# A nanobody at the helical face of a plasmid stabilization protein

The target was a plasmid stabilization system protein from Cyanobacteriota, possibly just one domain of it: MNYRLIIKDRATQDLRLLANYILVNGNSDVAVKFLNAAEMTFVQLQKTPGMGKVTQLVVSSLGKIRQWRIKDFQDYLIFYRIEDTTVEILRVFHGARDIADVLSELDEEL

The starting binder was a 125-residue nanobody: DVQLVESGGGLVQPGGSLRLSCAASGRPIVLYEMGWFRQAPGKEREFVVAIYPDGSTFDAVSLEGRFTISRDNAKNTVYLQINSLRPEDTAVYYCASKFLSLGGSGFTPGGIEYWGQGTLVTVSS

Folding the sequences together gives this model.
């Protein structure tokens, strides 16, 4: 099945801030690898969107929110959902954050 | 914000070569997809070539490899080398940037975040 991939503006902003943080505190090679890995992982989710773990949120009005780690950058989580035939990338976070707090603010992405 | 300023346009002979520059300010271009479009009089803006953060490039097949993009991250500048110039290459050339390539959207006018003001290339004797 062919899914359409949409990266929501907030997820793009998340990636911009994360990549810039890596660039400033590390080097451009790592920052570029991070962005490439994120995009490759998005393409994999587009092909097989059901592979991500359904989040164990206490309350969600958004249906099933799924999570998946960025390839080779396992401290970073992608949060996404499947709407009809579309895979929507909602947020990208460093995995130490409180997931429930993060997702409670998803009004802007949806 | 990113500002893009093109330079290097002008009048050239058929068969000649020209190098355009695009100086960027505001953000480091190494994290951006950078590229060139052109617009001939009375025509829509068309894709020429792009360079991705990893350094890989992609060009329009119809241009037969005559257009080469390169990047100098230390100078925050992108270049377009145009070889074997033809009269049909006469156009305003625009530098363009966007942060992320997504889901087969590609480097398209509708997806571009920042545009330069353009530099005119005229190919005639």
């Amino acid at each position: 099945m062919n899914y359409r991939l949409i990266i929501k503006d907030r997820a793009t902003q998340d990636l911009r801030l994360l990549a810039n943080y890596i660039l400033v505190n590390g080097n451009s090679d790592v920052a570029v690898k991070f962005l490439n890995a994120a995009e490759m992982t998005f393409v994999q989710l587009q092909k097989t969107p059901g592979m991500g773990k359904v989040t164990q949120l206490v309350v969600s009005s958004l249906g099933k929110i799924r999570q998946w780690r960025i390839k080779d950058f396992q401290d970073y989580l992608i949060f996404y959902r499947i709407e009809d035939t579309t895979v929507e990338i909602l947020r990208v976070f460093h995995g130490a954050r409180d997931i429930a707090d993060v997702l409670s603010e998803l009004d802007e992405e949806l | 914000d990113v500002q893009l300023v093109e330079s290097g346009g002008g009048l050239v002979q058929p068969g000649g070569s020209l190098r355009l520059s695009c100086a960027a300010s505001g953000r480091p271009i190494v994290l951006y997809e950078m590229g060139w479009f052109r617009q001939a009089p009375g025509k829509e803006r068309e894709f020429v070539v792009a360079i991705y953060p990893d350094g890989s490039t992609f060009d329009a097949v119809s241009l037969e490899g005559r257009f080469t993009i390169s990047r100098d991250n230390a100078k925050n500048t992108v270049y377009l080398q145009i070889n074997s110039l033809r009269p049909e290459d006469t156009a305003v050339y625009y530098c363009a940037s966007k942060f992320l390539s997504l889901g087969g959207s590609g480097f398209t006018p509708g997806g571009i975040e920042y545009w330069g003001q353009g530099t005119l290339v005229t190919v005639s004797s």

The site was mostly helical. It included the target's hydrophobic Leu15, Ala19, Leu23, Val32 and Leu35, its charged Arg16 and Glu39, and Ile7 on a strand. The nanobody met it with CDR1, CDR3 and one residue of CDR2, numbered here sequentially rather than by an antibody scheme.

All structures and binding effects here are model predictions, and experiments might show otherwise. Each mutant was compared with the working design, meaning the best sequence up to that point.

## Loop contacts with Glu39, Ser28 and Arg16

L100D replaced a CDR3 leucine that rested against the target's Glu39. With this substitution, the nanobody ended up a weaker predicted binder. It had no reliable pose, but a negative aspartate beside a glutamate would plausibly be repelled.

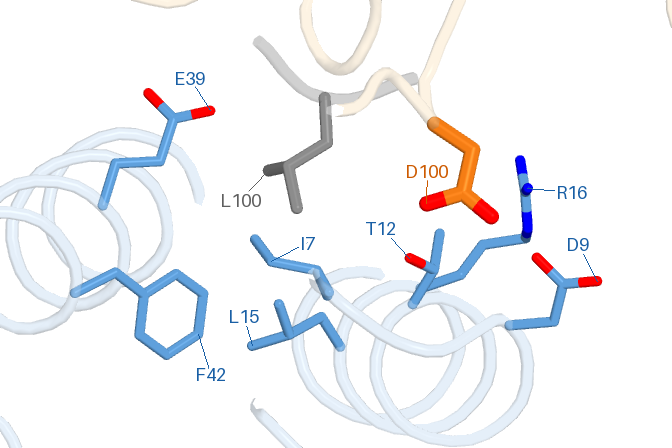
L100D near the target's Thr12, Leu15 and Glu39, overlaid on the earlier pose, with the old side chain gray, the new one orange and target residues blue. Here and below, any dashes link polar atoms that lie close in one sampled model; the text counts only contacts that most of the models share.

V30M changed a CDR1 valine that touched the target's Ser28. Benchmarked against the working design, it ranked lower for predicted binding. Its placement was uncertain, though a long, flexible methionine may suit this spot less well than a compact, branched side chain.

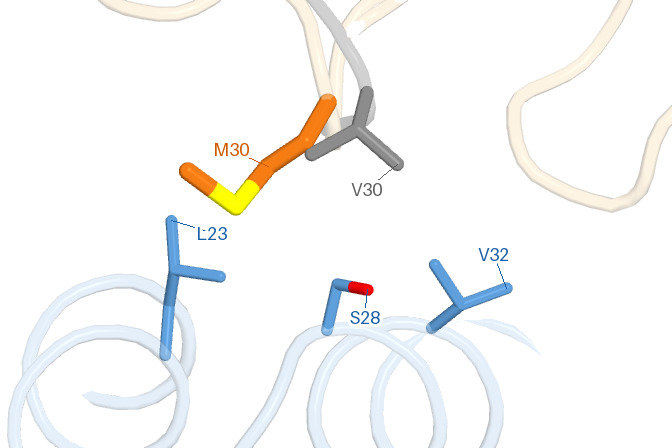
V30M overlaid on the earlier pose, with the target's Leu23, Ser28 and Val32.

E113Y removed the CDR3 glutamate that formed a salt bridge with the target's Arg16. This weakened predicted affinity. No dependable pose emerged, but neutral tyrosine cannot supply that charge pairing, which probably explains the loss.

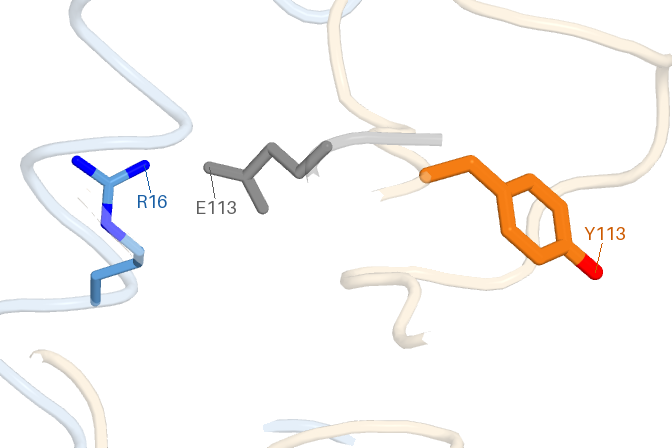
E113Y beside the target's Arg16.

L100F put an aromatic ring in place of the leucine against the target's Glu39. The result was a weaker binder in the model, again without a trustworthy pose. Since aspartate had also fared worse, the position seemed to need leucine's shape as well as its hydrophobicity.

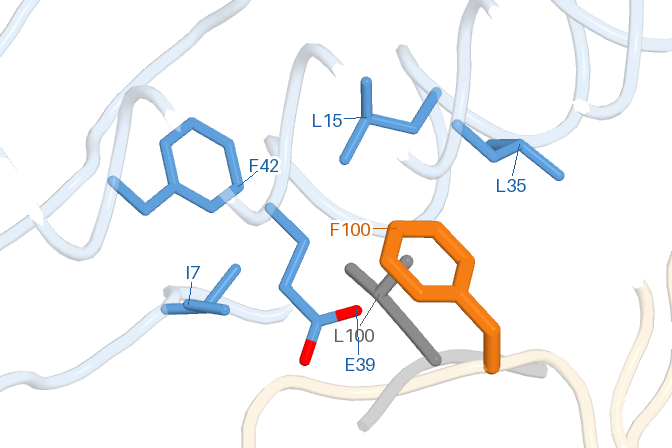
L100F with the target's Ile7, Leu15, Leu35, Glu39 and Phe42.

## The CDR3 periphery and the Val32 patch

S105R changed a CDR3 serine that had no consistent contact with the target. The mutant ranked higher for predicted binding and became the working design. The arginine made no stable contact either, so the contacts did not explain the gain.

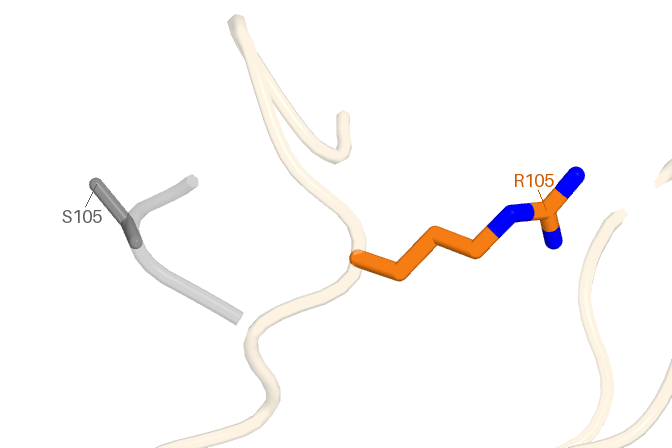
S105R, with the old binder overlaid on the new pose and no target residue close enough to draw.

P53A replaced the CDR2 proline that leaned on the target's Val32. Predicted affinity fell sharply, and the binder could not be placed with confidence. Alanine offers less hydrophobic surface and frees the backbone, so packing, loop shape or both may have suffered.

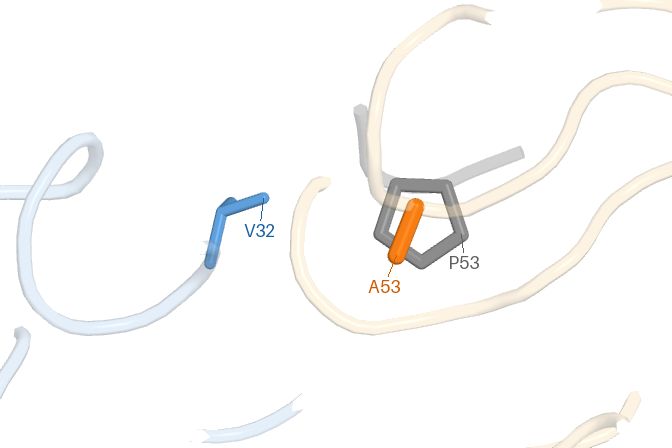
P53A beside the target's Val32.

V30I and E33T came together in CDR1. The binder's Val30 now touched the target's Leu23 and Ser28, while its Glu33 sat near the like-charged Glu39. The pair gave a stronger predicted binder and was carried forward.

Ile30 lay against the target's Val32, Thr33 had no lasting contact, and the binder's Leu102 gained a backbone hydrogen bond to Glu39. Better hydrophobic packing and relief of charge repulsion were both plausible, but neither substitution was tested alone.

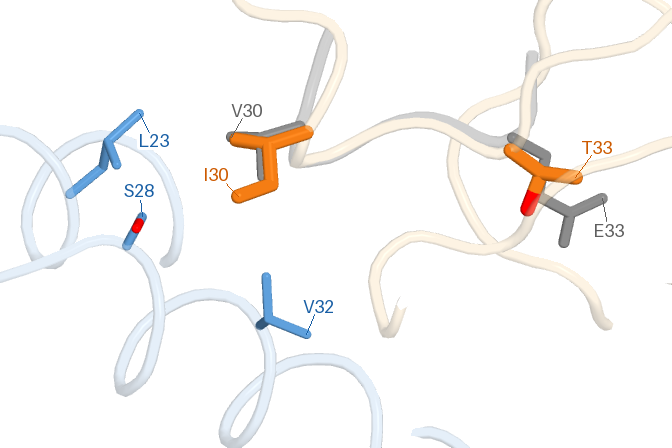
The V30I and E33T mutant, with the target's Leu23, Ser28 and Val32.

## Hydrophobic contacts along the helices

F99N replaced a CDR3 phenylalanine that spanned the target's Thr12, Leu15, Arg16 and Leu35. Against the working design, it ranked far lower for predicted binding and yielded no reliable pose. A small, polar amide probably could not cover the surface the ring had buried.

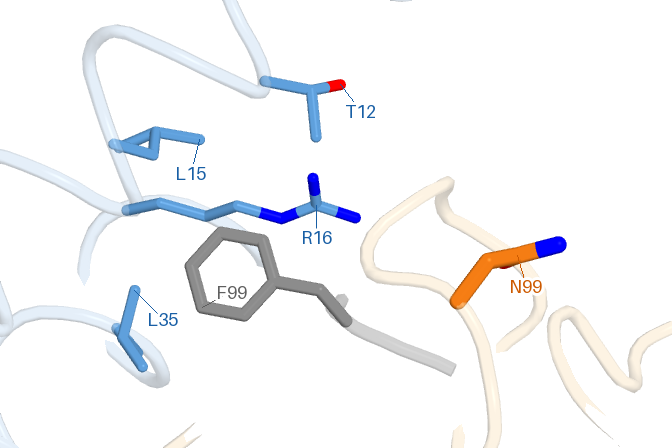
F99N among the target's Thr12, Leu15, Arg16 and Leu35.

I30H exchanged the binder's isoleucine on the target's Val32 for histidine. This greatly weakened predicted affinity. His30 touched Leu23 and Ser28 instead, and the binder's neighboring Leu31 lost its contact with Leu23. The flat, polar ring may have disturbed packing that a branched aliphatic side chain supported.

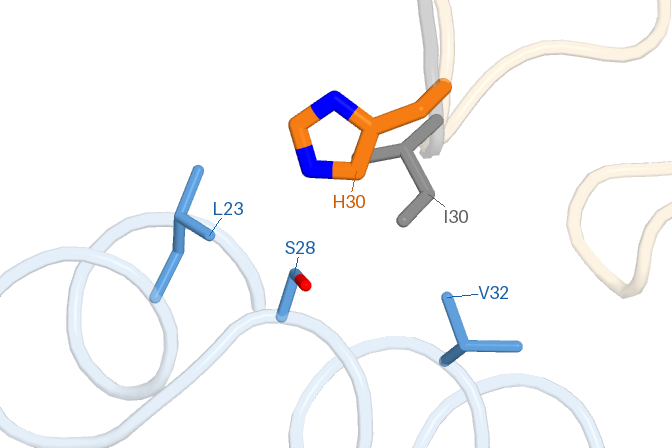
I30H with the target's Leu23, Ser28 and Val32.

F99V put valine in place of the ring lying across the target's Thr12, Leu15, Arg16 and Leu35. The nanobody ended up a much weaker predicted binder, with an uncertain pose. Valine is hydrophobic yet fared badly like asparagine, suggesting that this position needed size and perhaps a flat aromatic face.

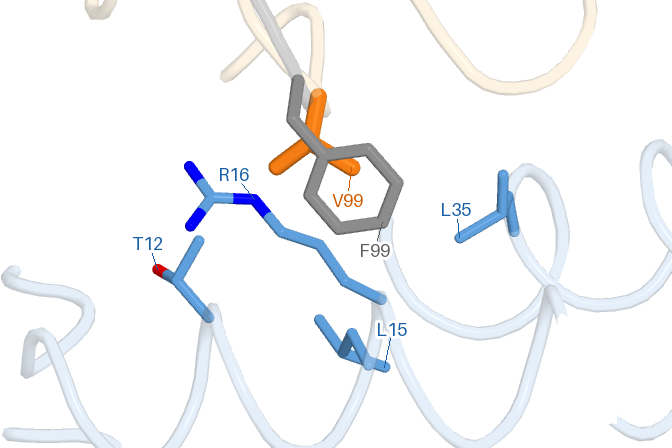
F99V among the target's Thr12, Leu15, Arg16 and Leu35.

L31V shortened the CDR1 leucine nestled among the target's Ala19, Leu23 and Leu35. It ranked below the working design for predicted binding. Val31 kept both leucine contacts but lost Ala19, so it probably filled the space less completely.

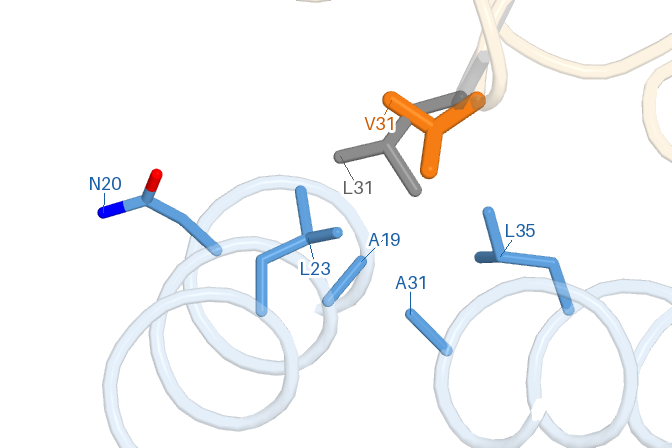
L31V with the target's Ala19, Asn20, Leu23, Ala31 and Leu35.

## CDR3 and CDR1 across the face

G104R added a side chain at a CDR3 glycine with no regular target contact. It improved predicted affinity and joined the working design. Arg104 had no persistent partner either, leaving the gain unexplained by contacts. Long-range attraction to acidic target residues or a change in loop shape were possibilities.

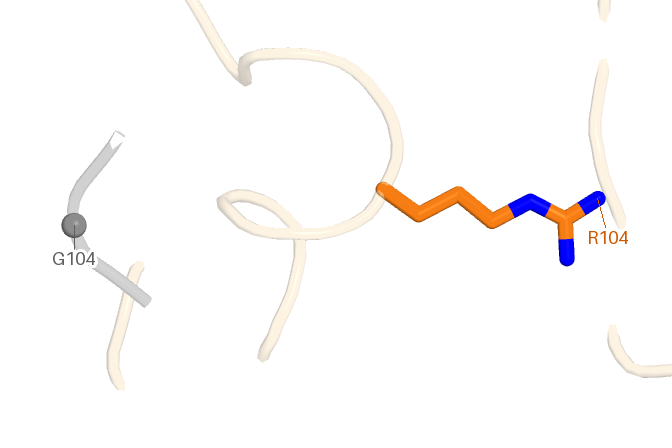
G104R, with the old binder overlaid on the new pose and no target residue within drawing range.

L31F and L100R were made together. The binder's Leu31 touched the target's Ala19, Leu23 and Leu35, and its Leu100 by now lay against Thr12, Leu15 and Glu39. Together they made a far weaker predicted binder.

Phe31 added a contact with the target's Ala31. Arg100 left Thr12 and Leu15, touching Leu35 and forming a hydrogen bond to Asn36 and a salt bridge with Glu39. Meanwhile, the binder's Ile30 lost a contact it had by then made with Leu23, and Tyr32 lost its hydrogen bond to Arg16. Its Arg27 also moved away from the like-charged Arg16. The new polar bonds apparently did not repay the disturbed fit, though this mutant could not separate the two substitutions.

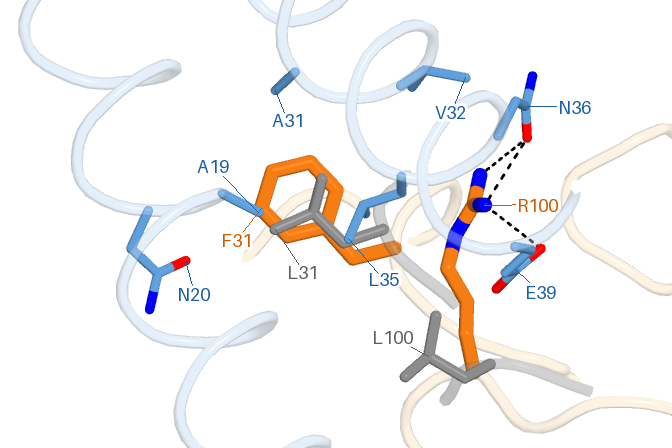
L31F and L100R, with target residues including Ala19, Ala31, Leu35, Asn36 and Glu39.

L100W placed tryptophan where leucine had met the target's Thr12, Leu15 and Glu39. Its predicted binding ranked far below that of the working design. Trp100 reached Ile7, Leu15, Leu35, Glu39 and Phe42 but not Thr12, and the binder's Gly103 gained a backbone hydrogen bond to Glu39. These broader contacts did not explain the drop. As with phenylalanine, the ring may have been an awkward fit.

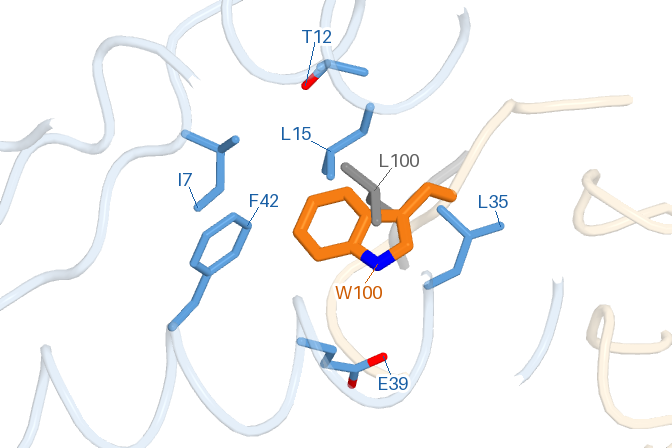
L100W with the target's Ile7, Thr12, Leu15, Leu35, Glu39 and Phe42.

L31F on its own enlarged the leucine between the target's Ala19, Leu23 and Leu35. It weakened predicted affinity. Phe31 kept those partners and added Ala31 and Val32, but the binder's Pro28 and Ile30 both lost Leu23, as though the ring had pushed the loop aside. With valine also worse, leucine appeared to be the best-matched size. The milder loss here suggested that L100R had contributed to the double mutant's large drop.

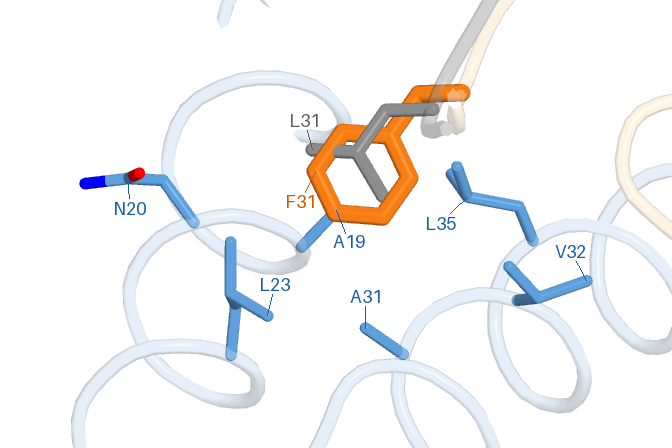
L31F with the target's Ala19, Asn20, Leu23, Ala31, Val32 and Leu35.

R27D and Y32D changed two CDR1 neighbors of the target's Arg16. Arg27 had pressed against it despite their shared charge, and Tyr32 had hydrogen-bonded to it. The mutant came out a weaker binder in the prediction.

Asp27 made no sustained contact, and Asp32 only grazed Arg16. The binder's Leu31 gained the target's Ala31, but Pro28 and Leu31 lost Leu23, and Ile30 lost Val32. The aspartates were perhaps too short to exploit their complementary charge, although their separate effects remained unknown.

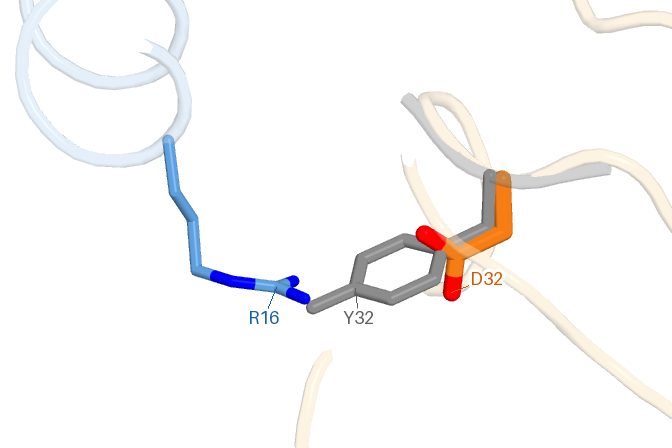
Y32D beside the target's Arg16.

## The complete interface

The best design carried V30I, E33T, G104R and S105R: DVQLVESGGGLVQPGGSLRLSCAASGRPIILYTMGWFRQAPGKEREFVVAIYPDGSTFDAVSLEGRFTISRDNAKNTVYLQINSLRPEDTAVYYCASKFLSLGRRGFTPGGIEYWGQGTLVTVSS

It ranked far above the start for predicted binding, with a confidently modelled interface. In this complex, the binder's Arg105 hydrogen-bonded to the target's Gln46, a contact not seen when it was introduced.

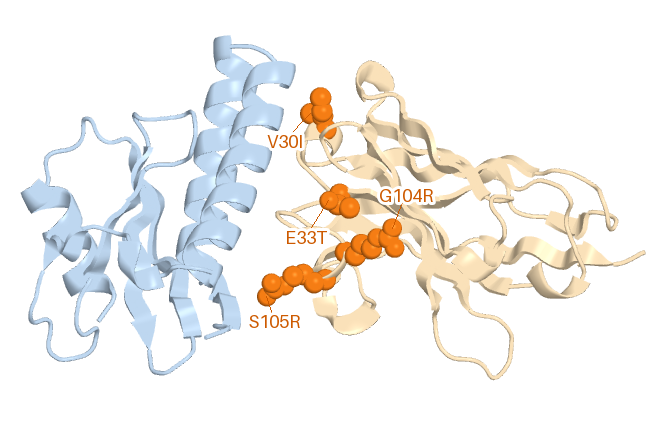
The whole final complex, with the target pale blue, the binder pale orange and side chains that differ from the start as orange spheres.

## What the target wants

The predictions favored closely fitted hydrophobic side chains on the binder. A large aromatic at 99 covered the target's Thr12, Leu15, Arg16 and Leu35, while leucines at 31 and 100 beat every replacement tried. The binder's Pro53 lay on Val32, and its branched Ile30 met both Val32 and Leu23. Pro28 on Leu23 and Leu102 on Leu5, Ile7 and Glu39 extended the packing, though neither was varied.

Around this core, the models favored keeping the binder's Glu113 and probably Tyr32 as partners for the target's Arg16. They also favored arginines at 104 and 105 and, alongside Ile30, a neutral residue at 33. They argued against acidic side chains near the target's Glu39, shrinking the binder's residues at 53 or 99, methionine or histidine at 30, and aromatic rings at 31 or 100, even where those rings touched more of the target.